Interviewer: Our target is hemerythrin from Orenia, possibly just one domain of it, and our binder is a 90-residue minibinder. What surface does the binder cover?

The target sequence is MFIKWADDFNIGIELIDRQHQEIFRQTNNFLKKLEKNKDNREKSTETVEHLFYFLSDYFVTHFNDEEELQLKYKYPKYERHKEIHQNFIRKINKIKYEFFDEEESIDELVEIITDKIMEWLINHIAEEDTKISEYIKTHDIK

The starting binder is MLELFKEFVEKYYPEVEVEEEPNYLKLTDSEGFEWEVSSFLSKRPEGYINLIVNGSDDVDDASEELMKEIIESFVKKMEKKLGKKFKVLY

Designer: It covers a helical face. The target's Arg18, Glu22 and Arg25 lie at one end, followed by Gln26, Asn29 and Lys33. Phe30, His50, Tyr53, Phe54 and Tyr58 form an aromatic patch, and Asp57, Asp65 and Glu68 make an acidic stretch. The binder meets this face with strands and loops. All the structures and binding changes we discuss are computed predictions, not observations.

Interviewer: Each substitution is in the binder, and each design is built on and compared with the best design so far. What does Ser38Leu, in strand 3, do?

Designer: It is expected to make a weaker binder. The serine hydrogen-bonds to the target's Gln26. Leucine rests against Gln26 and Glu22 but cannot form that bond, so a greasy side chain probably suits this polar spot poorly.

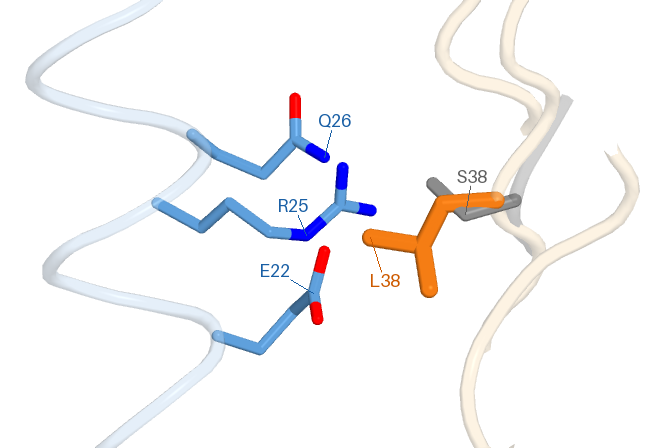
Ser38Leu is shown near the target's Glu22, Arg25 and Gln26, with the old side chain gray, the new one orange and target residues blue. Dashes in these pictures mark polar contacts in a single prediction; the text counts only contacts that most of the models share.

Interviewer: What about Ser42Glu in a loop, with Lys87Ser in strand 5?

Designer: A weaker binder is expected. Ser42 hydrogen-bonds to the target's Asp57. Glutamate bonds to the target's Tyr53 instead and brings its negative charge close to that aspartate, which also loses its bond to the binder's Asn50. Meanwhile, serine at 87 gives up most of the lysine's contact with Tyr53. Either repulsion or lost packing could be responsible.

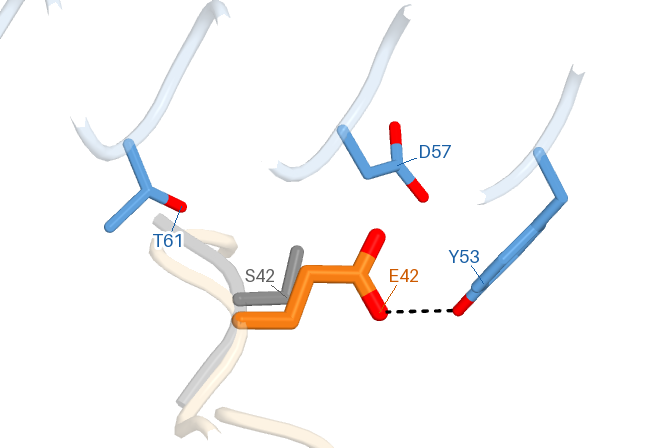
Ser42Glu is shown with the target's Tyr53, Asp57 and Thr61.

Interviewer: And Ser38Glu with Asn54Thr, in strand 4?

Designer: That design is expected to be a much weaker binder. Glu38 keeps the bond to the target's Gln26 and gains a salt bridge to Arg25, but sits near the like-charged Glu22. Thr54 still touches the target's Asn29, yet loses the asparagine's hydrogen bonds to Gln26 and Lys33. The backbone bond from the binder's Val53 to Lys33 goes too, so the new salt bridge seems poor compensation.

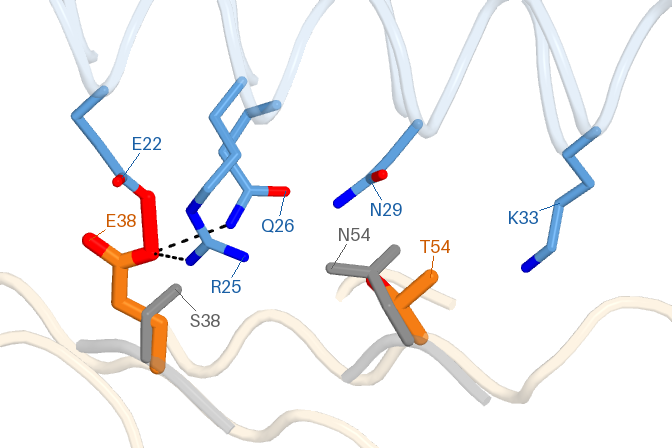
Ser38Glu and Asn54Thr are shown with the target's Glu22, Arg25, Gln26, Asn29 and Lys33.

Interviewer: How do Ser38Gln, Ile52Lys, Asn54Gly and Lys87Trp fare together?

Designer: They are expected to give a far weaker binder. The prediction cannot place it reliably, so the new contacts are unknown. The original residues at 38, 52 and 54 all engage the target's Gln26, and Lys87 lies against its Tyr53. Putting a charge where Ile52 meets the target's Phe54 may be costly, but no substitution can be singled out.

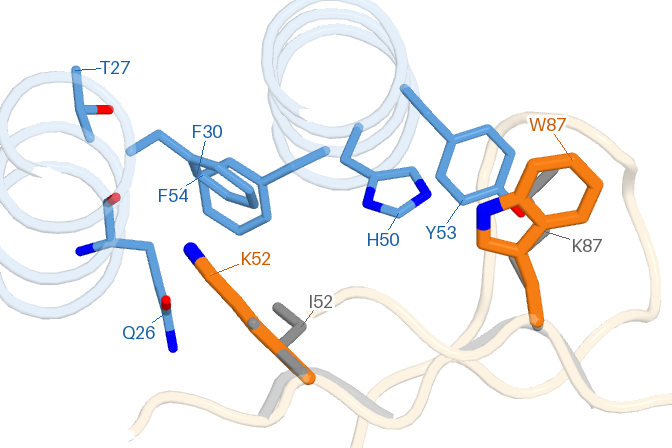
Ile52Lys and Lys87Trp, laid onto the earlier design's pose, are shown with the target's Gln26, Thr27, Phe30, His50, Tyr53 and Phe54.

Interviewer: What about Tyr24Leu, Glu36Ala, Lys43Trp and Asn54Tyr?

Designer: Here too we expect a much weaker binder, with no dependable bound arrangement. Beforehand, Tyr24 in strand 2 leans on the target's Arg25, and Glu36 in strand 3 forms a salt bridge with it. The binder's loop residue Lys43 pairs with the target's Asp65 and Glu68. Uncharged replacements cannot make those bridges, and Asn54's amide is gone too, so several losses may add up.

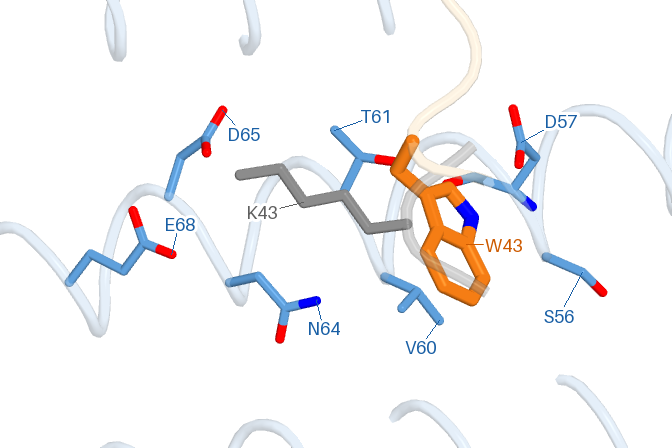
Lys43Trp is shown with the target's Ser56, Asp57, Val60, Thr61, Asn64, Asp65 and Glu68.

Interviewer: Suppose the substitutions are Glu36Asp and Lys43Arg.

Designer: The expected result is about as strong a binder as before. Aspartate still pairs with the target's Arg25, and arginine with its Asp65 and Glu68. Arginine also reaches the target's Asn64, and the binder's Pro22 gains a backbone bond to Arg18, with no clear benefit. Charge appears to matter more here than exact shape.

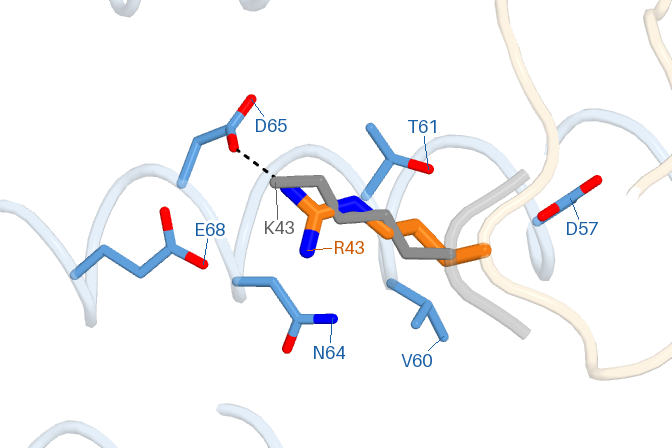
Lys43Arg is shown with the target's Asp57, Val60, Thr61, Asn64, Asp65 and Glu68.

Interviewer: And Asn23Gln, Lys43Arg, Asp57Ser and Tyr90Arg, all in loops?

Designer: This is expected to be neither a stronger nor a weaker binder. Gln23 adds a hydrogen bond to the backbone of the target's Arg18, and Arg43 keeps the salt bridges. The binder's Ser57 loses a bridge to the target's Lys32 but retains the backbone bond to Lys36. Arg90 keeps its backbone bond to the target's His50 and drops the one to Lys33. Gains and losses may cancel, or all be minor.

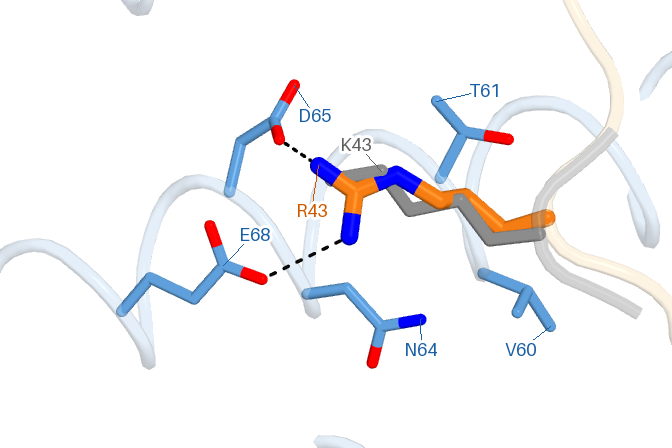
Lys43Arg is shown with the target's Val60, Thr61, Asn64, Asp65 and Glu68.

Interviewer: What happens with Arg44Glu, in a loop, and Tyr90Phe?

Designer: Expected binding is essentially unchanged. Arg44 forms a salt bridge with the target's Asp57, whereas glutamate hardly reaches it. Phe90 keeps the backbone bond to the target's His50, though not to Lys33. Tolerating a charge reversal suggests that the Arg44 bridge contributes little.

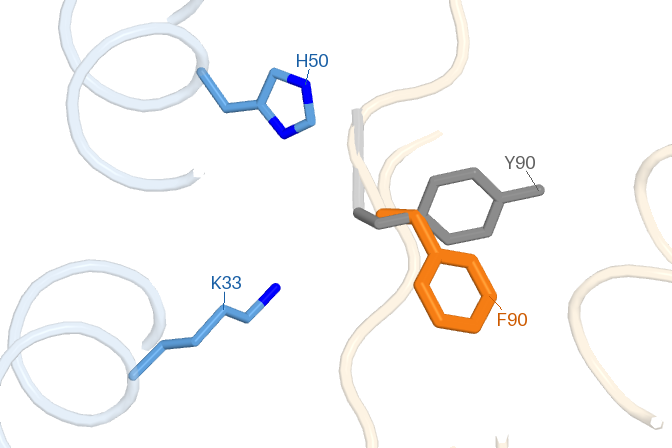
Tyr90Phe is shown with the target's Lys33 and His50.

Interviewer: What does Asn23Asp do alone?

Designer: It is expected to give a stronger binder, and becomes the best design so far. Asparagine merely rests against the target's Arg18, while the similarly sized aspartate forms a salt bridge with it. The binder's Ser38 also gains a hydrogen bond to the target's Arg25. Matching charges at this edge plausibly explains the gain.

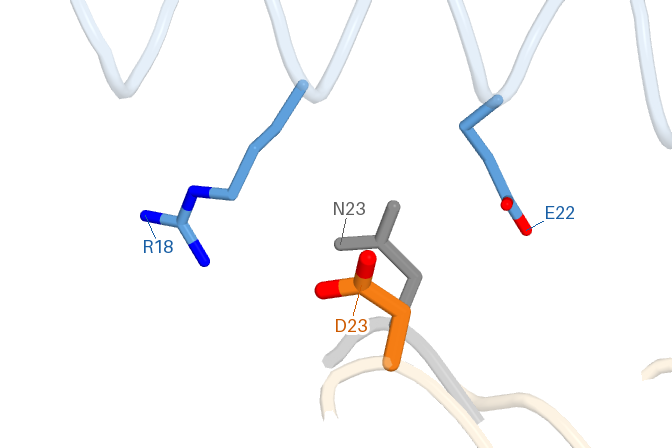
Asn23Asp is shown with the target's Arg18 and Glu22.

Interviewer: What about Phe40Tyr in strand 3, with Ser56Gly in a loop?

Designer: We expect a stronger binder, and both substitutions are carried forward. Tyrosine preserves the ring's contacts with the target's Phe54, Asp57 and Tyr58, and its hydroxyl can now hydrogen-bond to that aspartate. Position 56 only grazes the target's Lys36, before and after. Elsewhere, the binder's Lys43 gains contact with Asn64, while some polar contacts disappear, including the binder's Asp61 bridge to the target's Lys43. The hydroxyl is an appealing explanation, but the glycine could contribute.

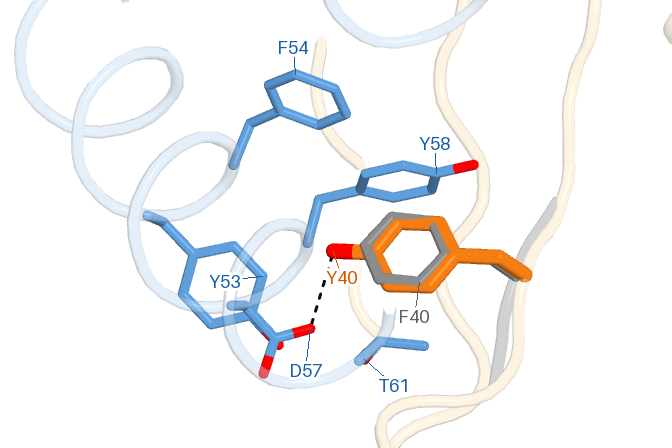
Phe40Tyr is shown with the target's Tyr53, Phe54, Asp57, Tyr58 and Thr61.

Interviewer: And Tyr48Asn in a loop, with Ile52Val in strand 4?

Designer: The pair is expected to be a weaker binder. Neither residue at 48 makes much contact with the target's Tyr53. Valine keeps isoleucine's contacts with the target's Gln26 and Phe54 and adds Phe30. The binder's Arg44 shifts its contacts, and its Asn50 loses both hydrogen bonding and packing with Tyr53. That loss may matter, though the contacts don't reveal which substitution causes it.

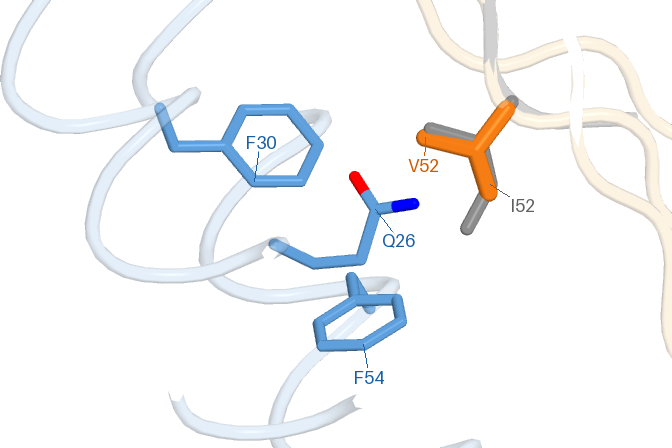
Ile52Val is shown with the target's Gln26, Phe30 and Phe54.

Interviewer: How does Ser38Glu do with Asn50Val, in strand 4?

Designer: A far weaker binder is expected. Glu38 again bonds to the target's Arg25 and Gln26 while approaching Glu22. Valine cannot reproduce Asn50's hydrogen bond to the target's Tyr53 and scarcely contacts it. The binder's Tyr24 and Tyr40 also lose contact with Arg25 and Phe54, respectively. Every larger residue tried at 38 appears in a design predicted to be weaker, suggesting that a small polar one fits best.

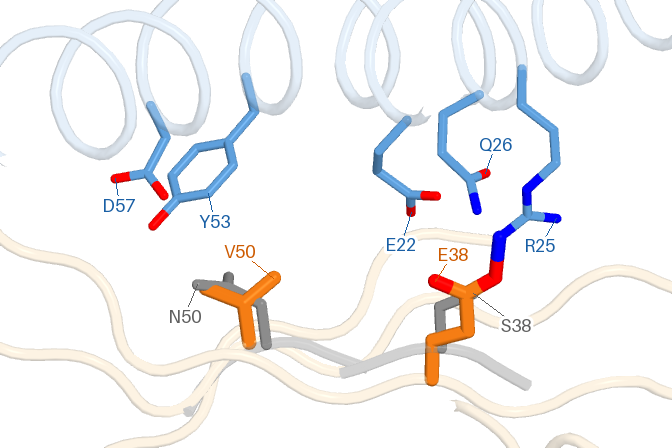
Ser38Glu and Asn50Val are shown with the target's Glu22, Arg25, Gln26, Tyr53 and Asp57.

Interviewer: What about Asp23Asn with Lys87Ile?

Designer: It is expected to be a comparable binder, so neither is kept. Position 23 loses its salt bridge to the target's Arg18, and the binder's Pro22 loses its backbone bond there. Isoleucine lies against the target's Tyr53, as lysine does. Since aspartate alone improves the prediction, isoleucine may be offsetting its removal, though the contacts don't show how.

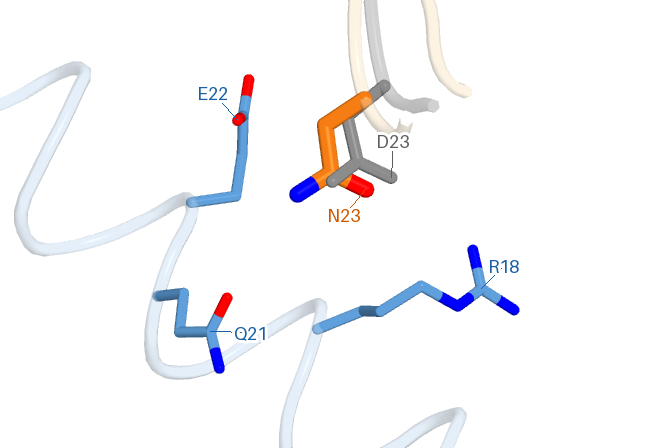
Asp23Asn is shown with the target's Arg18, Gln21 and Glu22.

Interviewer: And Ile52Pro alone?

Designer: We expect a much weaker binder. Proline keeps contact with the target's Gln26 but loses Phe54, and the binder's Leu89 comes away from the target's Phe30. Proline also lacks a backbone NH and tends to distort strands, so it probably disturbs both strand 4 and its hydrophobic packing.

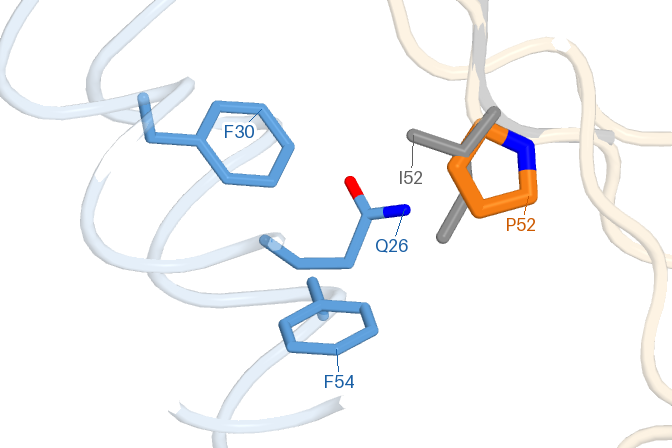
Ile52Pro is shown with the target's Gln26, Phe30 and Phe54.

Interviewer: What comes of Asp23Asn with Asn54Ser?

Designer: That is expected to make a weaker binder. The salt bridge to the target's Arg18 goes again. Serine still touches the target's Asn29 but loses the hydrogen bonds to Gln26 and Lys33, and Val53's backbone bond to Lys33 disappears, as with threonine. A new bond from the binder's Glu36 to Asn29 apparently doesn't compensate. Both substitutions could contribute.

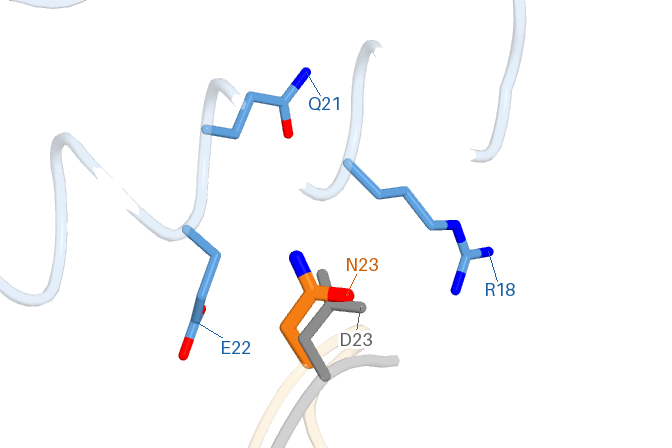
Asp23Asn is shown with the target's Arg18, Gln21 and Glu22.

Interviewer: What about Arg44Ala, Tyr48Asn, Val75Ala and Lys87Val?

Designer: Together they are expected to give a stronger binder, now the best design so far. Ala44 gives up the salt bridge to the target's Asp57 and contact with Val60. Asn48 this time hydrogen-bonds to the target's Tyr53, and Val87 replaces lysine against that ring. Position 75, in helix 2, stays off the interface. The binder's Lys43 and Tyr90 gain packing with the target's Asp65 and His50, respectively. A better fit around Tyr53 is plausible, but no substitution is isolated, and Tyr48Asn also appears in a design predicted to be weaker.

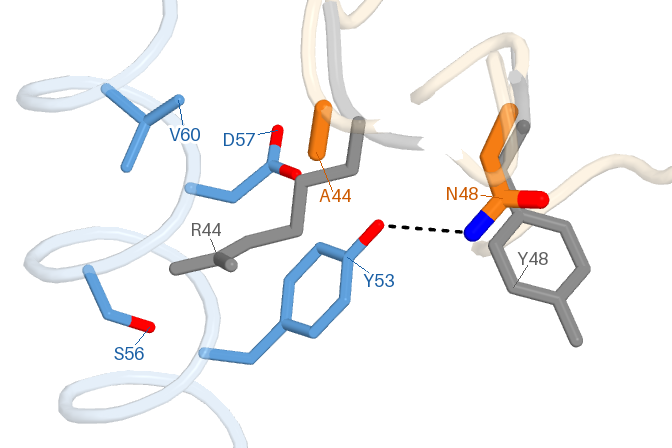
Arg44Ala and Tyr48Asn are shown with the target's Tyr53, Ser56, Asp57 and Val60.

Interviewer: And Ile52Val with Asn54Asp?

Designer: The expectation is a weaker binder. Valine trades the target's Phe54 for Phe30, which the binder's Leu89 stops contacting. Aspartate forms a salt bridge with the target's Lys33 but loses the hydrogen bond to Gln26. Asparagine's amide can both donate and accept hydrogen bonds, which may suit this site, although position 54 never changes alone.

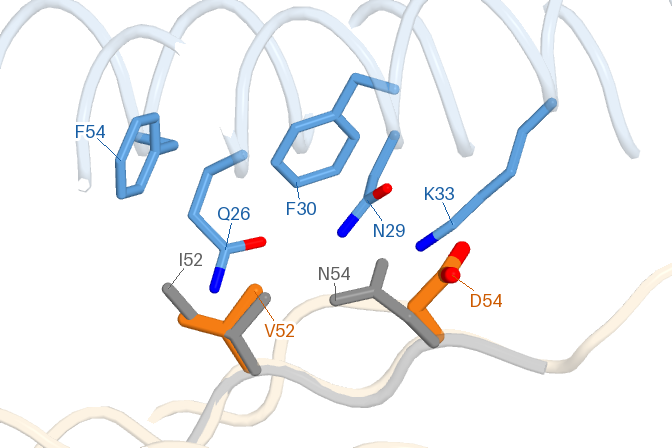
Asn54Asp and Ile52Val are shown with the target's Gln26, Asn29, Phe30, Lys33 and Phe54.

Interviewer: Which design comes out best overall?

Designer: The one carrying Asn23Asp, Phe40Tyr, Arg44Ala, Tyr48Asn, Ser56Gly, Val75Ala and Lys87Val. It is expected to be a much stronger binder than the starting design, and its interface is predicted with confidence.

Its sequence is MLELFKEFVEKYYPEVEVEEEPDYLKLTDSEGFEWEVSSYLSKAPEGNINLIVNGGDDVDDASEELMKEIIESFAKKMEKKLGKKFVVLY

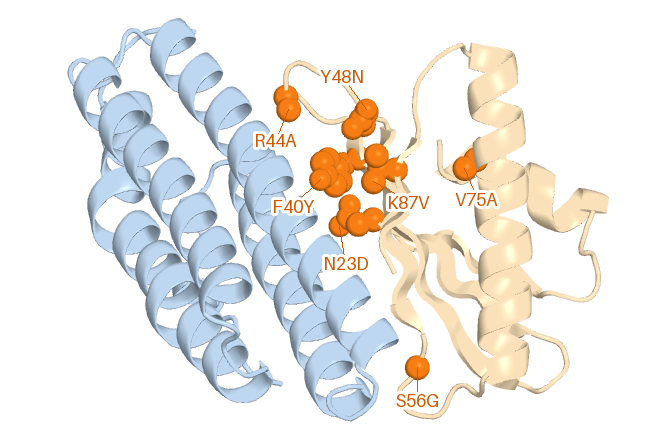
The whole final complex is shown with the target pale blue, the binder pale orange and side chains that differ from the start as orange spheres.

Interviewer: What does this target want from a binder?

Designer: The predictions favor hydrophobic side chains over the target's aromatic patch, supplied by the binder's Tyr40, Ile52, Val87 and Leu89. Around them, they favor compact, neutral hydrogen-bonding residues: Ser38 and Asn54 for the target's Gln26, Asn54 also for Lys33, and Ser42, Asn48 and Asn50 for its Tyr53 and Asp57.

At the edges, they favor an acid at binder position 36 for the target's Arg25, and lysine or arginine at 43 for its Asp65 and Glu68. Aspartate at 23 improves the prediction too, although its bridge to Arg18 is not among the final design's contacts. Binder positions 44 and 90 look tolerant.

The predictions argue against enlarging Ser38 or putting proline at 52. Less directly, since these changes come with others, they discourage shortening Ile52, replacing Asn50 or Asn54, and placing acids at 38 or 42, beside the target's own negative charges.